Side chain edits in a minibinder for a STAS/SEC14 protein

The target is a STAS/SEC14 domain-containing protein from the bacterial family Desulfovibrionaceae. Its site is a patch of largely hydrophobic helical surface, bordered by polar side chains and acidic loops.

The target sequence, possibly one domain of the protein: MAYTQIFTSKNEYLLCITDGVVDDAETFIEWALKLVAKAREARRTRILVDNRTLRLDLSPLDIITFANFLEDQGTAKLGLRLAVLSNPHNPETSRLVETALVNRSASYRSFRSQQEAQEWLLGEPLLSE

The starting binder, 79 residues long: GLSPALRRRTEELVRNAPSQPERPKPEVNQLVRDIYADAEREGTDPDVAMADFFNVLGKIPRPVLRSFKGRSKELRRLQ

Predicted complex (target, then binder):
Amino acid sequence: MAYTQIFTSKNEYLLCITDGVVDDAETFIEWALKLVAKAREARRTRILVDNRTLRLDLSPLDIITFANFLEDQGTAKLGLRLAVLSNPHNPETSRLVETALVNRSASYRSFRSQQEAQEWLLGEPLLSE
Amino acid sequence: GLSPALRRRTEELVRNAPSQPERPKPEVNQLVRDIYADAEREGTDPDVAMADFFNVLGKIPRPVLRSFKGRSKELRRLQ
């Protein structure tokens, strides 16, 4: 087992906490599919992903394989918005992942600050009227 | 964006990918380093060049990309 993934439903978002190692595209795809499935079950479109203790050991080829797979699955049509707290010891890989996903119109952004992540994730709320 | 020279190197990597028996990880990692070095020399933000790089790299055919995956798993089992 390379990682653990724990979901907690919060008031306005789904919290996903990941710990361990993701070291190839297949494993990262599995992680993403579980996240999508859980968001769908919880009827949540806003997800705070806490990956601060997750080691991403991915090459650019792993990253593009992952991004292409999500694009082929039509993941962008699900309307999900992900704010990701990246591992401070692995910032370059997290930046490459964000670049590959944003390049494919994903609503995905990495942060080092939980406050900034939450502000972006919830920053322009729909008017309640 | 991605310099003409770096774009040509990336396109050559993509063109050669179907005939590669092994994952070209060292070459791809060197391209990433060269892209950052080029941006530093030019005083530019590397994000645009990196986005172009991933756009070109994503043209590797899906079956070819998935074959590289199997190689990684094999190596991990040996460790």
């Amino acid at each position: 087992m390379a990682y653990t993934q724990i979901f907690t439903s919060k008031n306005e978002y789904l919290l996903c906490i990941t710990d361990g190692v993701v070291d190839d595209a297949e494993t990262f795809i599995e992680w993403a599919l579980k996240l999508v499935a859980k968001a769908r079950e919880a009827r949540r479109t806003r997800i705070l992903v806490d990956n601060r203790t997750l080691r991403l050991d991915l090459s650019p080829l792993d990253i593009i394989t992952f991004a292409n797979f999500l694009e082929d699955q039509g993941t962008a049509k699900l309307g999900l918005r992900l704010a990701v707290l990246s591992n401070p010891h692995n910032p370059e890989t997290s930046r490459l992942v964000e670049t590959a996903l944003v390049n494919r119109s994903a609503s995905y952004r990495s942060f080092r600050s939980q406050q900034e992540a939450q502000e972006w994730l919830l920053g322009e709320p729909l008017l309640s009227e | 964006g991605l310099s003409p020279a770096l774009r040509r190197r990336t396109e050559e990597l993509v063109r050669n990918a179907p005939s590669q028996p092994e994952r070209p990880k060292p070459e791809v990692n060197q391209l990433v380093r060269d892209i950052y070095a080029d941006a530093e020399r030019e005083g530019t933000d590397p994000d645009v060049a990196m986005a172009d790089f991933f756009n070109v790299l994503g043209k590797i055919p899906r079956p070819v990309l998935r074959s590289f995956k199997g190689r990684s798993k094999e190596l991990r089992r040996l460790q």

All structures and binding changes here are computed predictions rather than measurements. Each step edits the parent sequence, meaning the best binder so far.

What does Leu57 to Ser do in the binder's third helix? The variant is predicted to bind much more weakly. Leucine rests against the target's Pro60, Leu61 and Ile64, and with serine no reliable binding arrangement emerges. A small polar group probably cannot cover that hydrophobic patch.

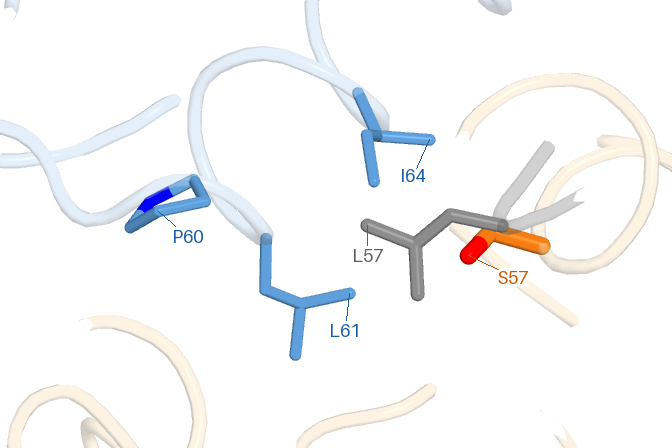
Leu57 to Ser, with the old side chain gray, the new one orange and target residues Pro60, Leu61 and Ile64 blue. These views use one predicted model apiece and draw its polar contacts as dashes; the discussion ignores those that don't recur across predictions.

How about Lys25 to His, in the second helix? This design is predicted to bind much more tightly and becomes the parent sequence. Lysine lies against the target's Ser59, whereas histidine meets its Leu61, plausibly a good partner for a flat ring. Binder Lys73 also gains a salt bridge to target Asp23.

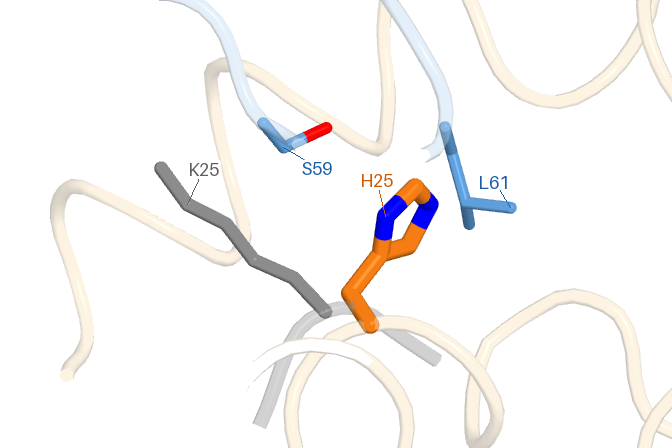
Lys25 to His beside target Ser59 and Leu61.

What if Pro46 to Val joins Phe54 to Tyr in the third helix? Predicted binding is far worse, and the binder's placement becomes uncertain. Pro46 only grazes the target's Arg95, but Phe54 nestles among its Pro60, Ile63, Ile64, Leu96, Thr99 and Ala100. Burying a hydroxyl there may be costly, though either edit could be responsible.

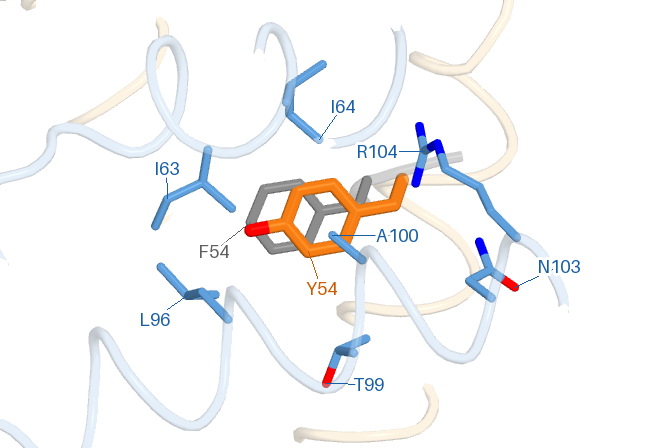
Phe54 to Tyr among target Ile63, Ile64, Leu96, Thr99 and Ala100.

How does Val32 to Phe fare in the second helix? It is expected to give a much weaker binder. Valine sits against target Pro60, and the variant cannot be placed with confidence. The ring may simply be too large for the space.

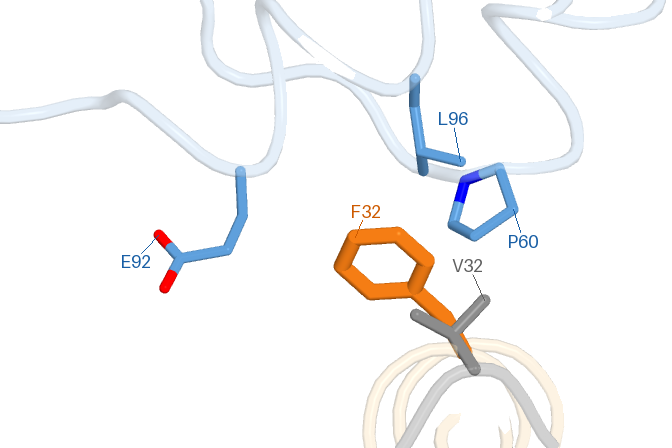
Val32 to Phe near target Pro60, Glu92 and Leu96.

What comes of Leu65 to Gln with Arg76 to Tyr, in the fourth and fifth helices? The pair is predicted to bind far worse. Position 65 trades hydrophobic contact with target Ile64 for a hydrogen bond to target Asn68. Tyrosine finds no lasting partner in place of arginine's salt bridges to target Asp57 and Asp62, and the binder shifts. Lost packing and lost charge may both matter.

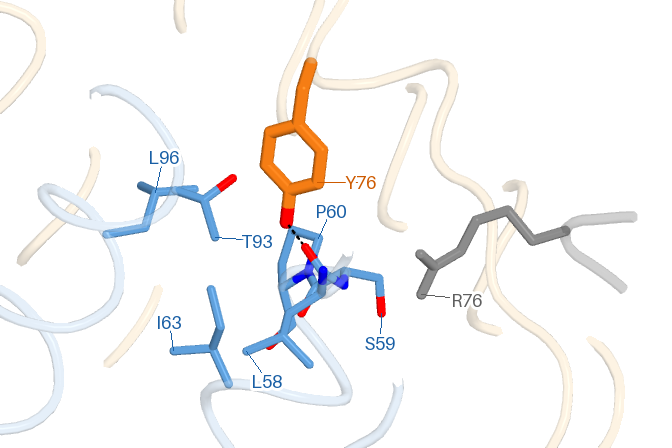
Arg76 to Tyr near target Leu58, Ser59 and Pro60, with the old binder overlaid on the new pose.

And Pro24 to Leu with Lys69 to His? The result is predicted to bind better, so both edits carry forward. In the second helix, leucine touches target Leu61 less than proline does. Histidine, in a loop, gives up a salt bridge to target Glu26 but lies against both that residue and its neighbor Ala25. These mixed changes do not clearly explain the gain.

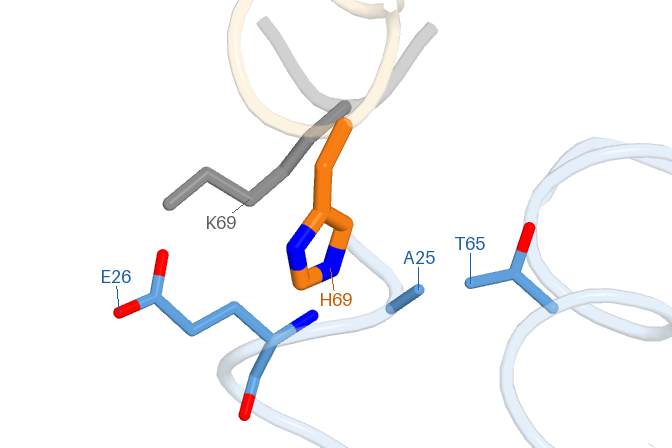
Lys69 to His beside target Ala25, Glu26 and Thr65.

What happens with Arg62 to Tyr and His69 to Lys? This is expected to be a much weaker binder. Lys69 recovers its salt bridge to target Glu26, while position 62, in the fourth helix, exchanges one with target Asp72 for contact with target Phe69. Since an earlier parent sequence tolerates Lys69, the tyrosine is the likelier cause.

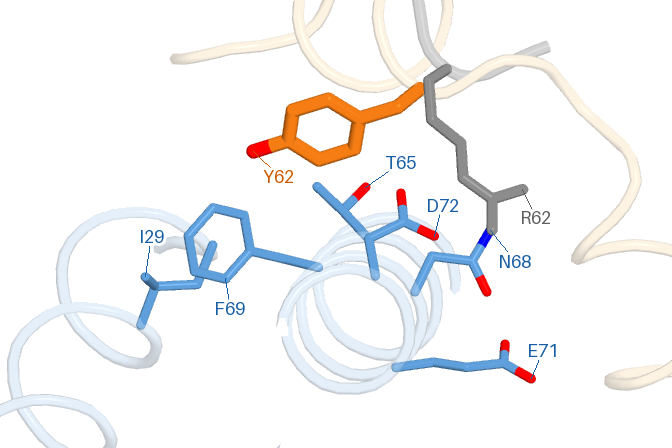
Arg62 to Tyr near target Asn68, Phe69, Glu71 and Asp72.

Where do Ala51 to Gly and Arg62 to Gly lead? The design is predicted to bind more weakly. Ala51 only brushes the target, and Gly51 makes a backbone hydrogen bond to its Asn103, but Gly62 loses arginine's hold on its Asn68 and Asp72. Flexible glycines may also loosen both binder helices.

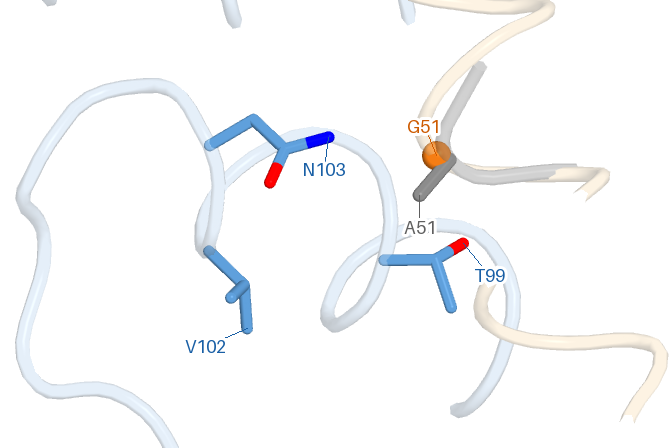
Ala51 to Gly beside target Thr99, Val102 and Asn103.

What about Gly58 to Leu with Ile60 to Met? Binding is predicted to be far worse, with no dependable model of the complex. In the third helix, Gly58 comes close enough for a backbone hydrogen bond to target Asn68, while the loop residue Ile60 hardly reaches the target. Leucine could obstruct that close approach, although the edits are not separated.

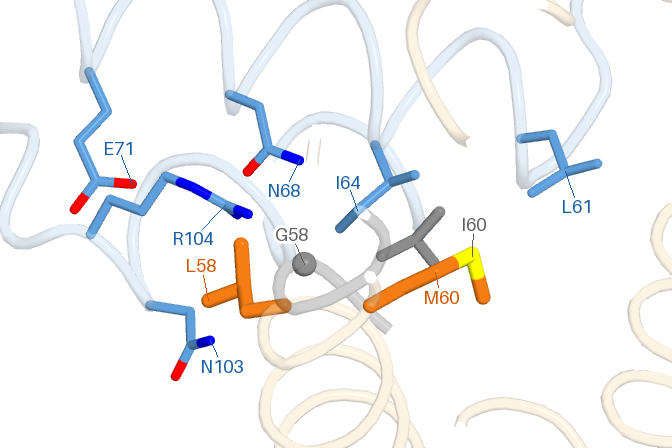
Gly58 to Leu and Ile60 to Met near target Leu61, Ile64 and Asn68.

How does Leu57 to Glu compare with the parent sequence? It is predicted to bind much more weakly. Leucine contacts target Ile64, and glutamate leaves the binder without a convincing placement. Together with the serine result, this suggests that the position needs a hydrophobic side chain.

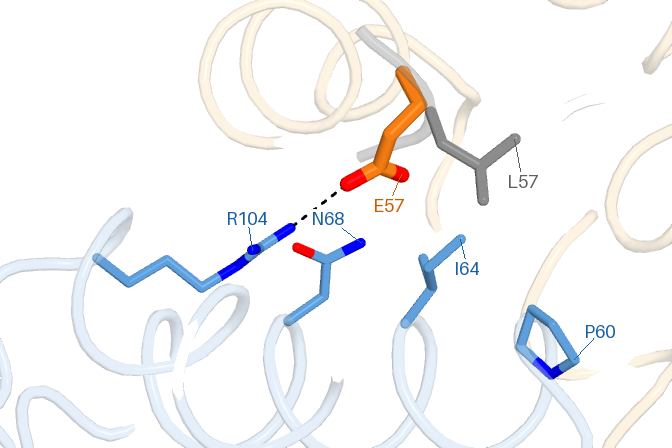
Leu57 to Glu near target Pro60, Ile64, Asn68 and Arg104.

What is the effect of Phe68 to Gln, in the fourth helix? The variant is expected to be a stronger binder and takes over as the parent sequence. Neither side chain holds a consistent target contact here, so contacts offer no explanation. A polar residue may be more comfortable if the position is exposed to water.

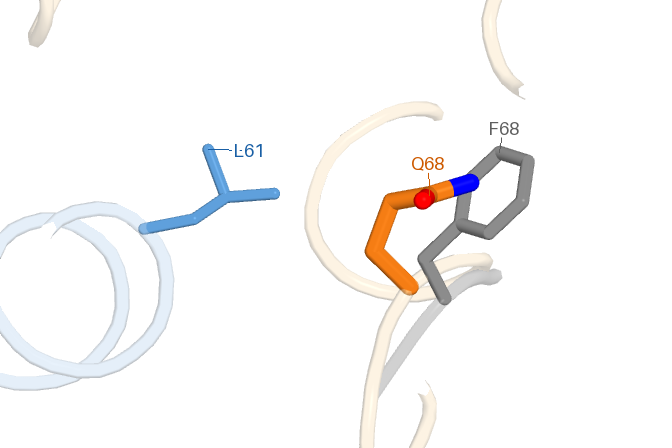
Phe68 to Gln near target Leu61.

What follows from Phe54 to Tyr with Arg62 to Lys? The design is predicted to bind far worse. Tyrosine keeps phenylalanine's neighbors, and lysine keeps the salt bridge to target Asp72 while losing contact with target Asn68. Both designs with Tyr54 fare badly, which fits a penalty for burying its hydroxyl, but neither tests it alone.

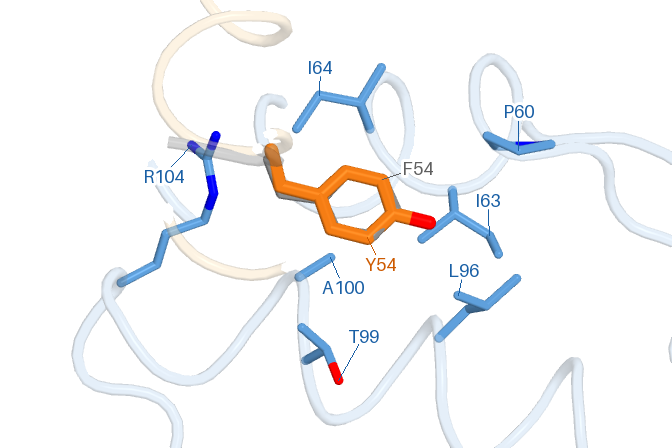
Phe54 to Tyr among target Pro60, Ile63, Ile64, Leu96 and Ala100.

How do Val28 to Trp and His69 to Ser play out? A much weaker binder is expected. In the second helix, valine touches target Pro60 and Leu61, but tryptophan keeps only Leu61. Serine loses histidine's contact with target Glu26. Binder His25 also comes away from target Leu61, perhaps displaced by the bulky ring.

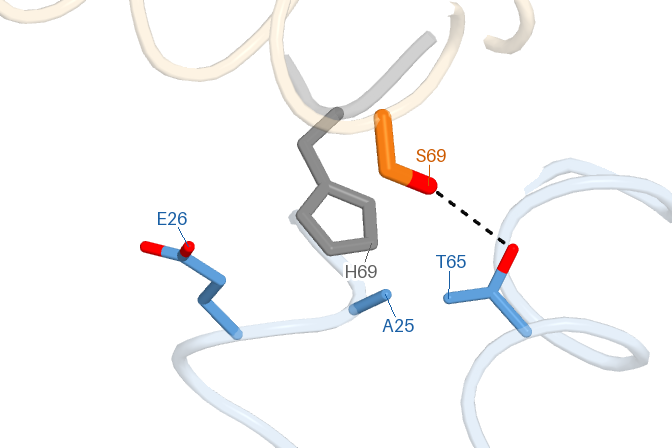
His69 to Ser beside target Ala25, Glu26 and Thr65.

What if Tyr36 to Ala accompanies Leu65 to Val? This variant is predicted to bind worse. Alanine, in the second helix, no longer reaches target Leu96, and position 65 moves from target Ile64 to Thr65. Either shortened side chain could leave hydrophobic surface less well covered.

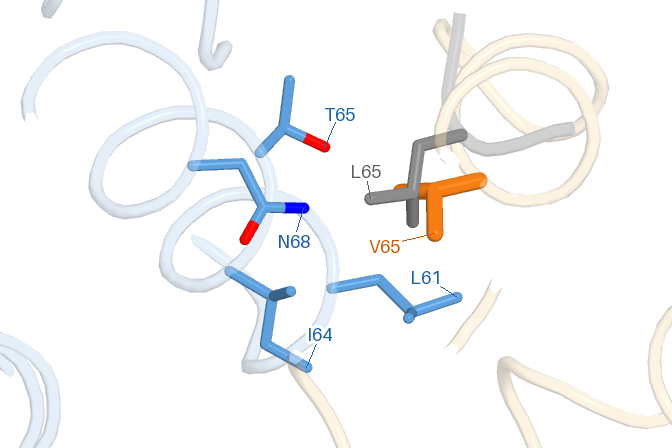
Leu65 to Val near target Leu61, Ile64, Thr65 and Asn68.

What does Asn55 to Gln bring to the third helix? Predicted binding is about the same, and the parent sequence stays. Asparagine skims target Asn103, and the longer amide adds only a glancing touch on target Arg104, as might be expected at the interface's edge.

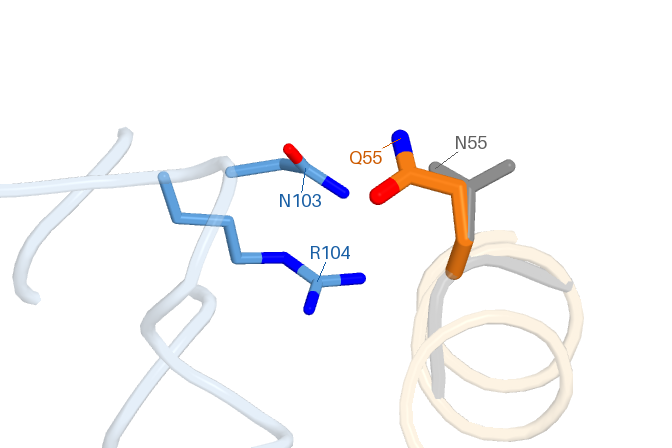
Asn55 to Gln beside target Asn103 and Arg104.

How about Pro46 to Asp with His69 to Asn? The design is predicted to bind about equally well, and neither edit is kept. Asp46 adds a salt bridge to target Arg95, and Asn69 adds hydrogen bonds to target Ala25 and Glu26. Meanwhile, binder Asp47 and Met50 lose contact with target Thr99 and Leu96, respectively, which may cancel any benefit.

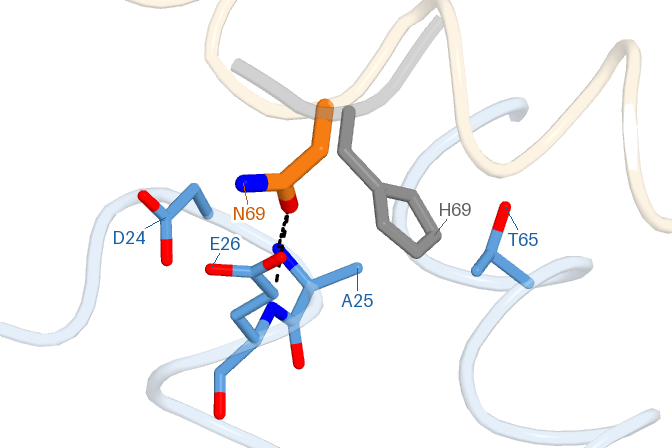
His69 to Asn near target Asp24, Ala25 and Glu26.

What results from Val28 to Thr with His69 to Lys? This combination is predicted to bind more tightly and becomes the parent sequence. Threonine resembles valine in shape but touches target Pro60 and Leu61 more lightly, and lysine rests on target Glu26 as histidine does. The contacts reveal neither why the pair helps nor which edit matters.

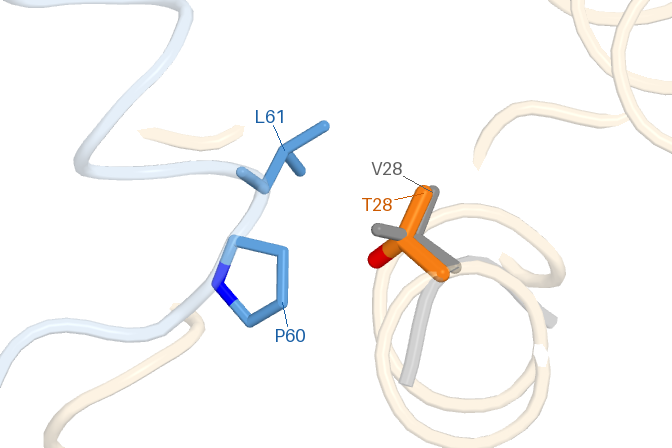
Val28 to Thr beside target Pro60 and Leu61.

What do Ile60 to Glu and Gly70 to Arg do in the binder's loops? Predicted binding is much weaker. Their faint contacts with target Leu61 and Glu26 disappear, as do the links from binder Gly58 to target Asn68 and binder Lys69 to target Glu26. The original loop residues may help position their neighbors.

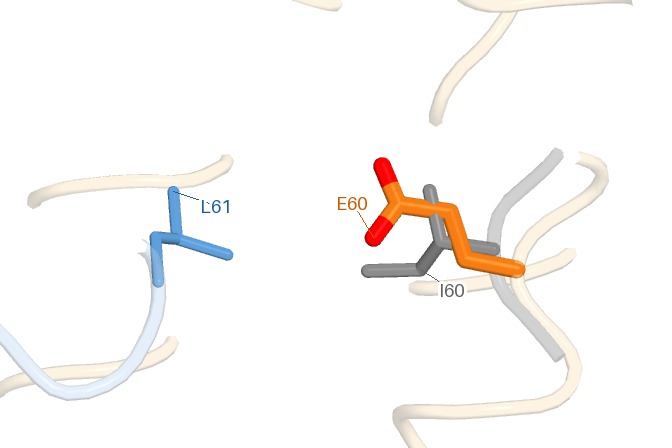
Ile60 to Glu near target Leu61.

How does Asn55 to Ala fare? It is expected to bind much like the parent sequence and is not carried forward. Alanine still brushes target Asn103 but loses the light touch on target Arg104. As with glutamine, the side chain here seems to matter little.

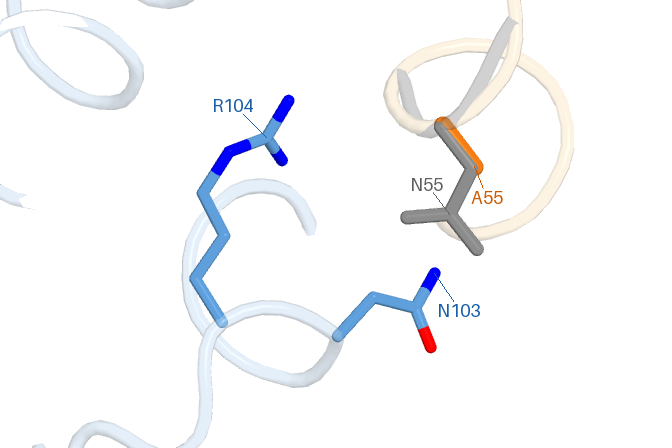
Asn55 to Ala beside target Asn103 and Arg104.

The best design overall carries Pro24 to Leu, Lys25 to His, Val28 to Thr and Phe68 to Gln, with position 69 back at lysine. It is predicted to bind much more tightly than the start.

Its sequence: GLSPALRRRTEELVRNAPSQPERLHPETNQLVRDIYADAEREGTDPDVAMADFFNVLGKIPRPVLRSQKGRSKELRRLQ

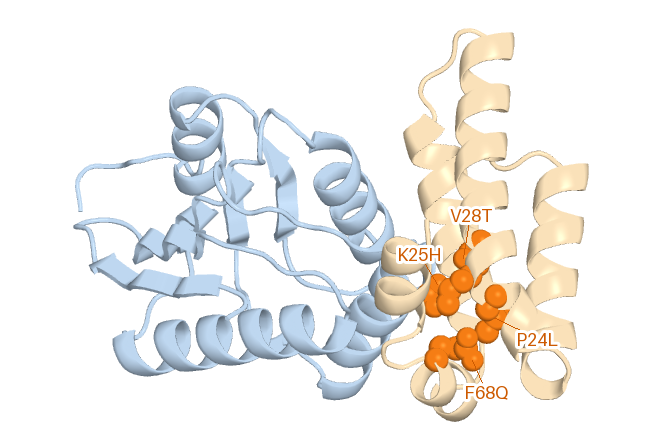
The final complex, with the target pale blue, the binder pale orange and side chains that differ from the start as orange spheres.

For this target, the predictions favor a hydrophobic center. Binder Phe54 fits among the target's Pro60, Ile63, Ile64, Leu96 and Ala100, supported by binder Leu57, Leu65 and a compact Val32. Histidine is preferred to lysine at binder position 25, beside target Leu61, and glutamine to phenylalanine at 68, while position 55 is tolerant.

Around that center, the favored designs match the target's charges. Binder Arg62 pairs with target Asp72, binder Lys73 and Arg76 face the acidic loops, and binder Asp47 meets target Arg95. The predictions argue against polar residues at binder position 57 and a large ring at 32. Less directly, since the evidence comes from paired edits, they also disfavor a hydroxyl on Phe54, bulk at 28 or 58, added charges at 60 and 70, and replacing Arg62 or Arg76.